# A helical minibinder on the loops of a MazF family protein

The starting design was a 68-residue minibinder with two helices, set against a MazF family transcriptional regulator from Pseudonocardiales.

Target sequence: MRRGEVWRYRSVIEREGRSPLRLILSADSLIASSSVPTVYGAHFADTDPQSLVAVRVGEFGWANLVEIDRPLRSRLIERVGEATTVEMEQIDNALRATFEL

Starting binder: HLSMRQKITVAILEGIKNFVVPLVFRLIKERKKARKRGDKLAKILEKIIDILDDAADWLQTEIQVTKQ

Predicted starting complex, target first:
């Protein structure tokens, strides 16, 4: 698991109409720490949320950076892909804008 | 292993989760009925279901973090 990967999240309640995917946002050094049971991830939307901080990531949908959660590592069950370098630049810019970094 | 504070916290969080999870399943059934009728209630239930679904995941996360 590395920053910028797209993982399938197994929610407590599985249901249709909501993407199970998460874009991994945690730094690689934090992800490597075995004492931290969670990572930060952005939700995906299947339709354009028309948000200034939503970024299209390949065919996975829109990573919506106003919807960040803290999933358990143990519930991230399958790596399905990764964002490109250009897509991650857009993600980083959206995060900088959101937090005035 | 777990402290008394950890045991109390887990018991509270598990109790809340055990209420929320069955409620979400009931609301999903009600939303399905409302969608079939074309009832605007379906949109309202969708929002409530999303909120409670996120809460169930948060509760599970906090339970596991507390046990660690």
């Amino acid at each position: 698991m590395r920053r910028g990967e797209v993982w399938r999240y197994r929610s407590v309640i599985e249901r249709e109409g909501r993407s199970p995917l998460r874009l991994i946002l945690s730094a690689d050094s934090l992800i490597a720490s075995s004492s931290v049971p969670t990572v930060y991830g952005a939700h995906f939307a299947d339709t354009d949320p028309q948000s200034l901080v939503a970024v299209r990531v390949g065919e996975f949908g829109w990573a919506n950076l106003v919807e960040i959660d803290r999933p358990l590592r143990s519930r991230l069950i399958e790596r399905v892909g990764e964002a490109t370098t250009v897509e991650m630049e857009q993600i980083d810019n959206a995060l900088r804008a959101t937090f005035e970094l | 292993h777990l402290s008394m504070r950890q045991k109390i916290t887990v018991a509270i969080l598990e109790g809340i989760k055990n209420f929320v999870v069955p409620l979400v399943f009931r609301l999903i059934k009600e939303r399905k009925k409302a969608r079939k009728r074309g009832d605007k209630l379906a949109k309202i239930l969708e929002k409530i279901i999303d909120i409670l679904d996120d809460a169930a995941d948060w509760l599970q996360t906090e339970i596991q973090v507390t046990k660690q």

The binder sat mainly on one target loop. Its first helix laid Val21, Val24 and Phe25 against target Ile13, while its second offered acidic residues to target Arg15 and Arg18, then ran past target Val12 and Leu72. All structures here were computed, as was every verdict on binding; nothing was measured.

Each variant was built on the incumbent, the best design up to that point, and compared with it. Mutations always refer to binder residues.

## The binder's tail and the patch around target Ile13

Together, Gln60 to Tyr, Glu62 to Gln and Gln68 to His reduced predicted engagement. Tyr60 reached beyond target Val12 to Leu72 and Arg75, and His68 added a hydrogen bond to the backbone of target Ser34. However, position 62 lost its salt bridge to target Arg70, and binder Asp50 lost its bridge to target Arg15. The new contacts apparently did not make up the difference.

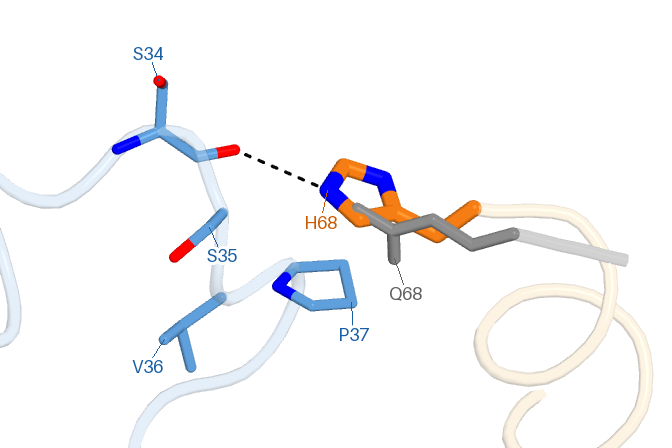
Gln68 to His beside target Ser34 to Pro37, with the old side chain gray, the new one orange and target residues blue. These views use one predicted model apiece and draw its polar contacts as dashes; the text counts only contacts that most of the models share.

Val21 to Ile left the modelled hold about the same. The longer side chain kept target Ile13 and also reached Val12, suggesting room for an extra carbon but little reward for it. The starting design remained the incumbent.

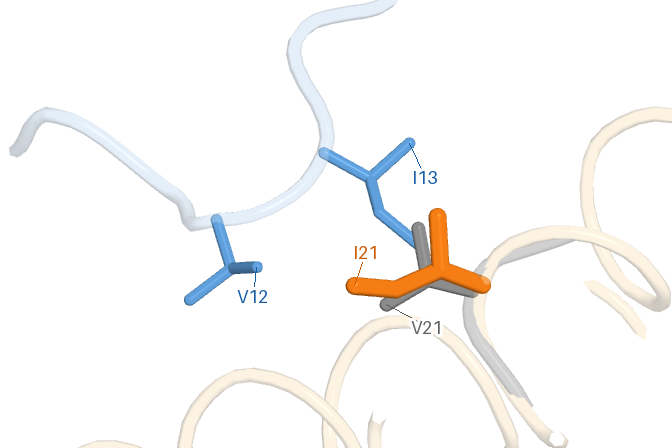
Val21 to Ile with target Val12 and Ile13.

## The acidic face of the second helix

Asp57 to Lys severely hindered predicted binding. Aspartate had rested against target Tyr9 and Ser11 and hydrogen-bonded to the backbone of Val12, whereas the variant had no reliable pose. A short carboxylate can accept a hydrogen bond from a backbone NH, a job that lysine's long, positive side chain cannot do.

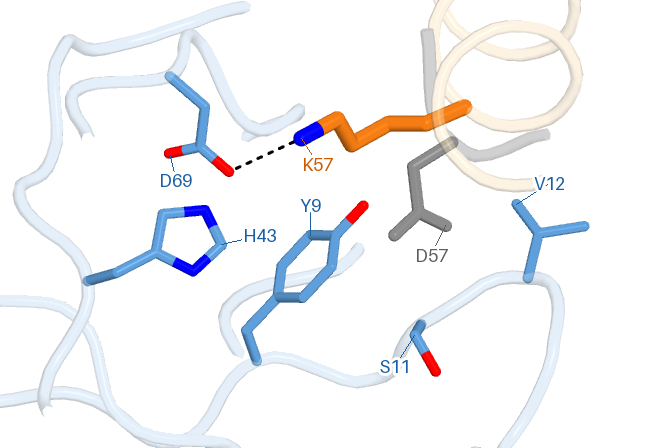
Asp57 to Lys near target Tyr9, Ser11, Val12, His43 and Asp69.

With Asp53 to Val, Asp54 to Tyr and Asp57 to Phe, computed affinity fell steeply and no convincing complex emerged. These mutations removed salt bridges to target Arg15 and Arg18 along with the bond to the Val12 backbone. Three largely hydrophobic side chains were probably poor partners for such polar groups.

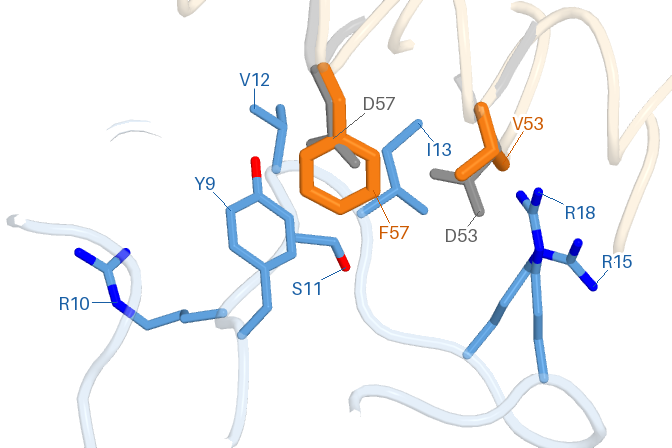
Asp57 to Phe and Asp53 to Val, overlaid on the earlier pose, with target Tyr9 to Ile13, Arg15 and Arg18.

## The first helix beside target Glu14 and Glu16

For the variant carrying Arg5 to Lys, Ile28 to Arg and Val65 to Ile, predicted affinity improved, making it the incumbent. Ile28 had leaned on target Arg15, while Arg28 hydrogen-bonded to the backbone of target Glu14. Binder Arg31 traded an awkward proximity to target Arg15 for a salt bridge with Glu16, and binder Asp54 paired with target Arg15. Position 5 stayed off the interface and position 65 only grazed it. Better charge pairing is a plausible explanation, though no single mutation can be credited.

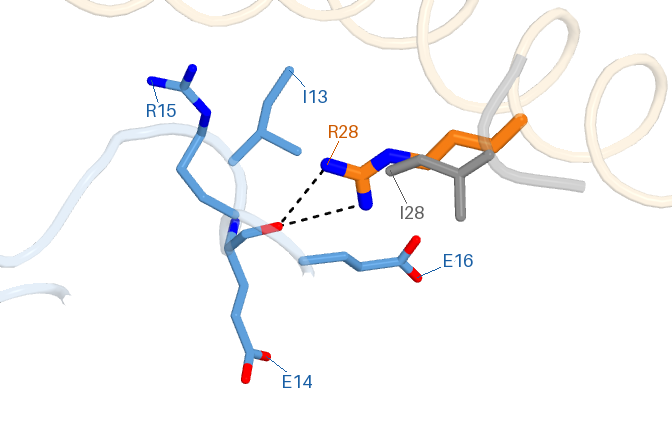
Ile28 to Arg beside target Ile13 to Glu16.

Combining Arg28 to Glu, Asp54 to Leu and Ala56 to Ile sharply reduced predicted engagement, leaving no dependable pose. Glutamate could not donate arginine's hydrogen bond and brought negative charge toward an acidic stretch of the target. Leucine gave up the bridge to target Arg15. Any effect of enlarging position 56, beside target Val12 and Ile13, was obscured.

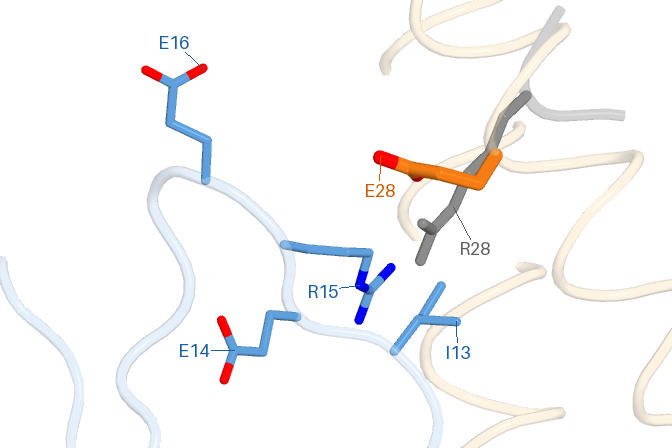
Arg28 to Glu beside target Ile13 to Glu16.

Arg28 to Thr alone made the modelled hold much looser. Threonine lost the bond to target Glu14 and found no lasting replacement. Binder Phe25 also left target Ile13, and the bridges from binder Arg31 and Asp54 disappeared. This small polar residue seemed unable to support its neighbors' contacts.

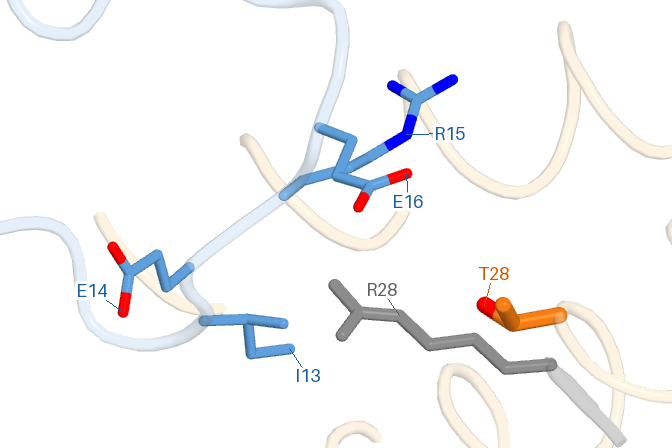
Arg28 to Thr with target Ile13, Glu14, Arg15 and Glu16.

## Along the loop from target Tyr9 to Glu16

Asp50 to Asn, Asp53 to Asn and Asp57 to Gln together greatly hindered predicted binding. The amides preserved several contacts, including position 57's hydrogen bonds to target Tyr9 and Val12, but positions 50 and 53 lost their salt bridges to target Arg15. Polarity alone was apparently insufficient once all three charges were gone.

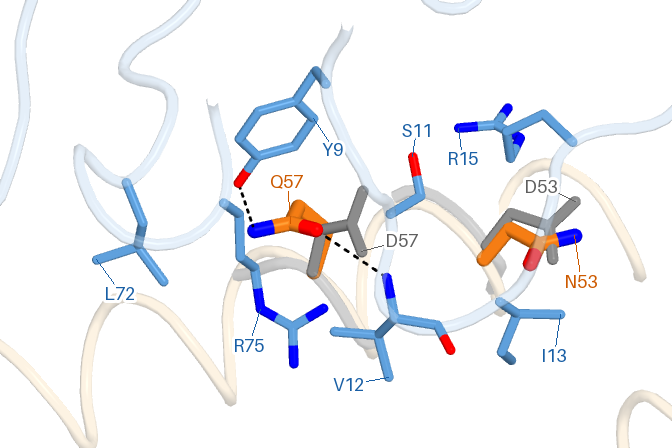
Asp57 to Gln and Asp53 to Asn among target Tyr9, Ser11, Val12, Ile13, Arg15, Leu72 and Arg75.

With Arg31 to Lys, Asp57 to Glu and Gln60 to Leu, computed affinity dropped far below the incumbent's. Lys31 kept the bridge to target Glu16, Glu57 kept both hydrogen bonds, and Leu60 added packing on target Leu72 and Arg75. Binder Ala56 and Thr61 lost contacts with target Ile13 and Leu72, respectively. Glutamate's extra length may have shifted the helix, but the contacts do not explain so large a drop.

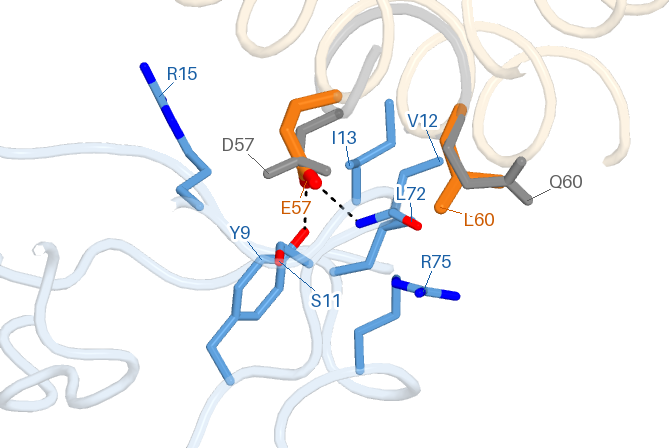
Asp57 to Glu and Gln60 to Leu among target Tyr9, Ser11, Val12, Ile13, Arg15, Leu72 and Arg75.

For the variant with Phe25 to Lys, Arg28 to Phe and Ile65 to Val, predicted affinity declined. Lys25 abandoned target Ile13, while Phe28 settled against Ile13 and Arg15 in place of the bond to Glu14. Position 65 remained marginal. The salt bridges from binder Arg31 and Asp54 also went, so the relocated ring probably offset only part of the loss.

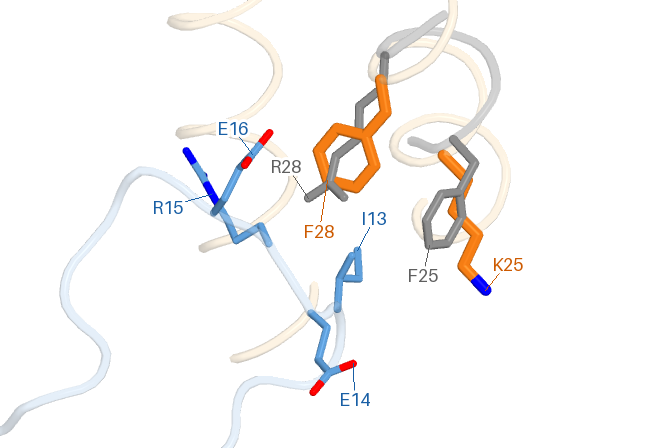
Arg28 to Phe and Phe25 to Lys beside target Ile13 to Glu16.

Asp53 to His improved predicted engagement and produced a new incumbent. Histidine gave up a salt bridge to target Arg15 but still lay against that residue, adding packing on target Ile13 and a hydrogen bond to its backbone. With binder Asp50 and Asp54 available to balance the arginine, a polar ring was perhaps more useful here than a third acid.

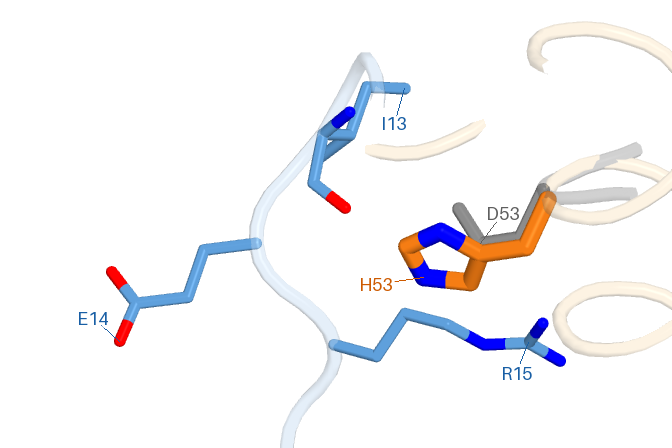
Asp53 to His with target Ile13, Glu14 and Arg15.

## Around target Val12 and Arg70

Val21 to Lys, Asp57 to Ala and Thr61 to Ile made the modelled hold far looser, with no trustworthy pose. Lysine put a charge where valine had met target Ile13, and alanine could not keep aspartate's bond to the target Val12 backbone. Either might have outweighed anything isoleucine offered beside target Leu72.

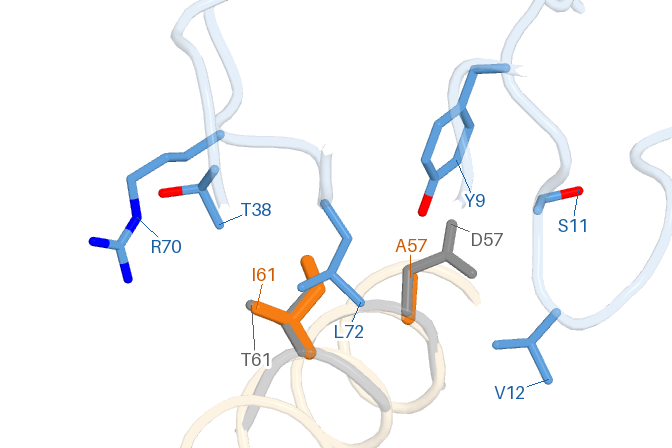
Asp57 to Ala and Thr61 to Ile, overlaid on the earlier pose, near target Tyr9, Ser11, Val12, Thr38, Arg70 and Leu72.

Ala56 to Ile, Glu62 to Gln and Thr66 to Ile helped predicted binding, and all three were carried forward. Ile56 presented a larger hydrophobic surface to target Val12. Position 62 lost only a glancing contact with target Arg70, and position 66 stayed clear of the target. Binder Asp57 regained a hydrogen bond to target Tyr9, while His53 lost its backbone bond. Fuller packing at position 56 may have contributed, but it was never tested alone.

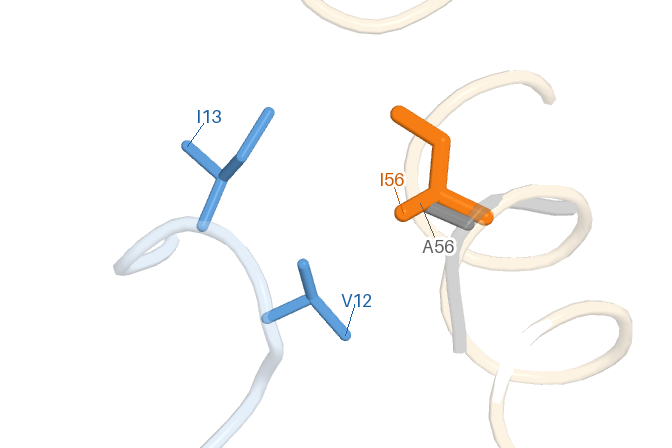
Ala56 to Ile with target Val12 and Ile13.

With Asp50 to Thr, Asp54 to Glu and Ile65 to Tyr, computed affinity was greatly diminished. Tyr65 turned a faint contact into packing on target Pro37 and Thr38, with hydrogen bonds to Thr38 and Arg70. Yet Thr50 and Glu54 merely brushed target Arg15, where both aspartates had formed salt bridges. Since glutamate kept the charge, placement seemed to matter too.

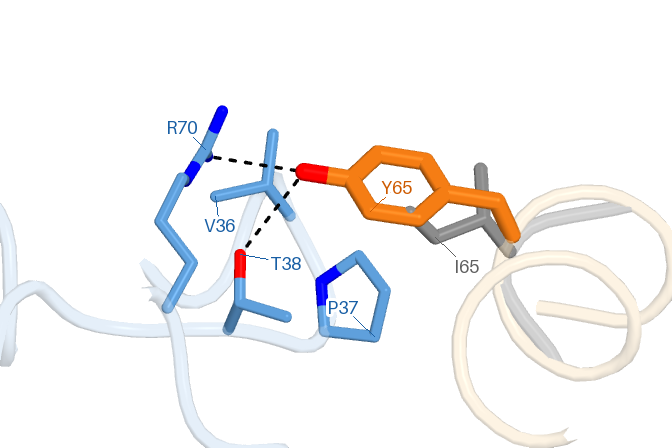
Ile65 to Tyr beside target Val36, Pro37, Thr38 and Arg70.

## The charged edge of the first helix

For the variant combining Arg28 to Glu, Arg31 to Phe and Asp54 to Gln, predicted affinity declined steeply. The original residues had engaged target Glu14, Glu16 and Arg15, and none of their replacements made a stable contact. Binder Lys32 picked up target Glu16, but one substitute bridge was apparently not enough.

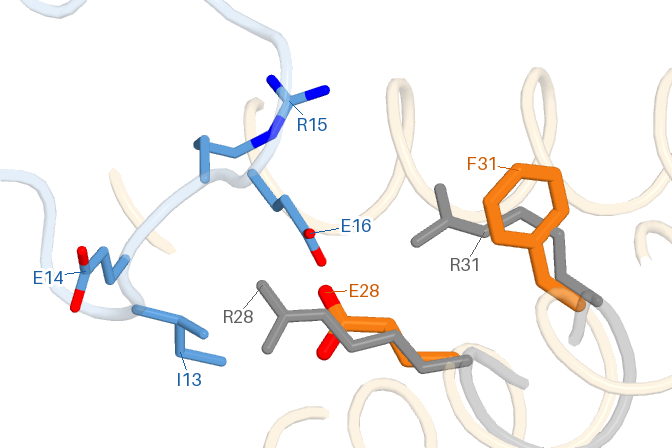
Arg28 to Glu and Arg31 to Phe beside target Ile13 to Glu16.

Arg28 to Ile, a return to the starting residue, left predicted engagement comparable, and the incumbent stayed. Isoleucine lost the contacts with target Glu14 and Glu16, while binder Arg35 formed a bridge to Glu16. Arginine was therefore dispensable in this background. Isoleucine may support the helices better than threonine had, though the contacts leave that difference unexplained.

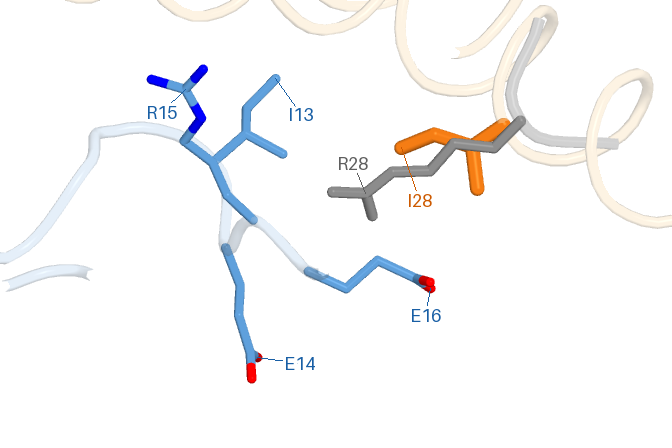
Arg28 to Ile with target Ile13, Glu14, Arg15 and Glu16.

Phe25 to Tyr, Arg31 to Glu and Asp57 to Lys drastically loosened the modelled hold, and no credible pose remained. Tyrosine added a hydroxyl beside target Ile13, and glutamate reversed the charge facing target Glu16. Lysine again displaced the hydrogen-bonding aspartate, a mutation that had been very costly on its own.

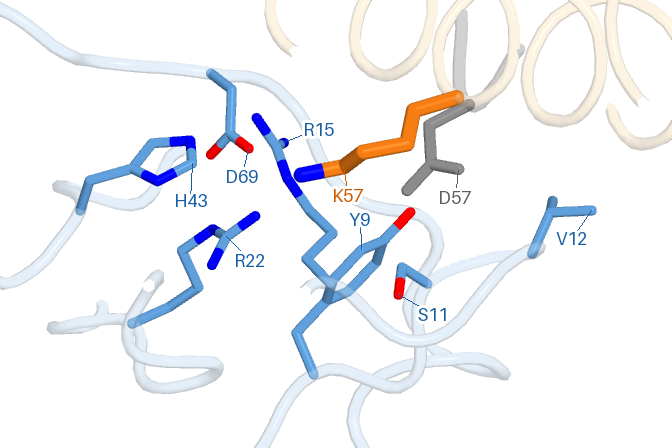
Asp57 to Lys, overlaid on the earlier pose, near target Tyr9, Ser11, Val12, Arg15, Arg22, His43 and Asp69.

## What this target wants from a binder

The best design carried Lys5, Arg28, His53, Ile56, Gln62, Ile65 and Ile66. It had a confidently modelled interface and was predicted to bind far better than the start.

Final binder: HLSMKQKITVAILEGIKNFVVPLVFRLRKERKKARKRGDKLAKILEKIIDILHDAIDWLQTQIQIIKQ

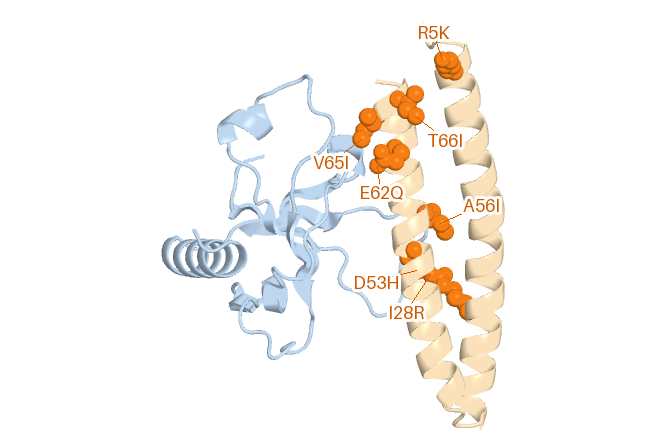
The final complex, with the target pale blue, the binder pale orange and side chains that differ from the start as orange spheres.

The predictions favor a binder that fits both the hydrophobic and the charged parts of the target loop. Hydrophobic side chains at binder positions 21, 24 and 25 covered target Ile13, joined by histidine at 53, while isoleucine at 56 met target Val12. Aspartates at 50 and 54 paired with target Arg15, and arginine at 31 with target Glu16. Position 28 accommodated arginine or isoleucine. Aspartate at 57 bonded to target Tyr9 and the Val12 backbone, and every variant replacing it fared far worse, although only lysine was tested alone.

The predictions argue against lysine at 57, threonine at 28, and combinations that disturb Asp50 or Asp54, put acids opposite target Glu14 and Glu16, or place lysine against target Ile13. Extra contacts near target Pro37 and Leu72 never made up for losses along the central loop.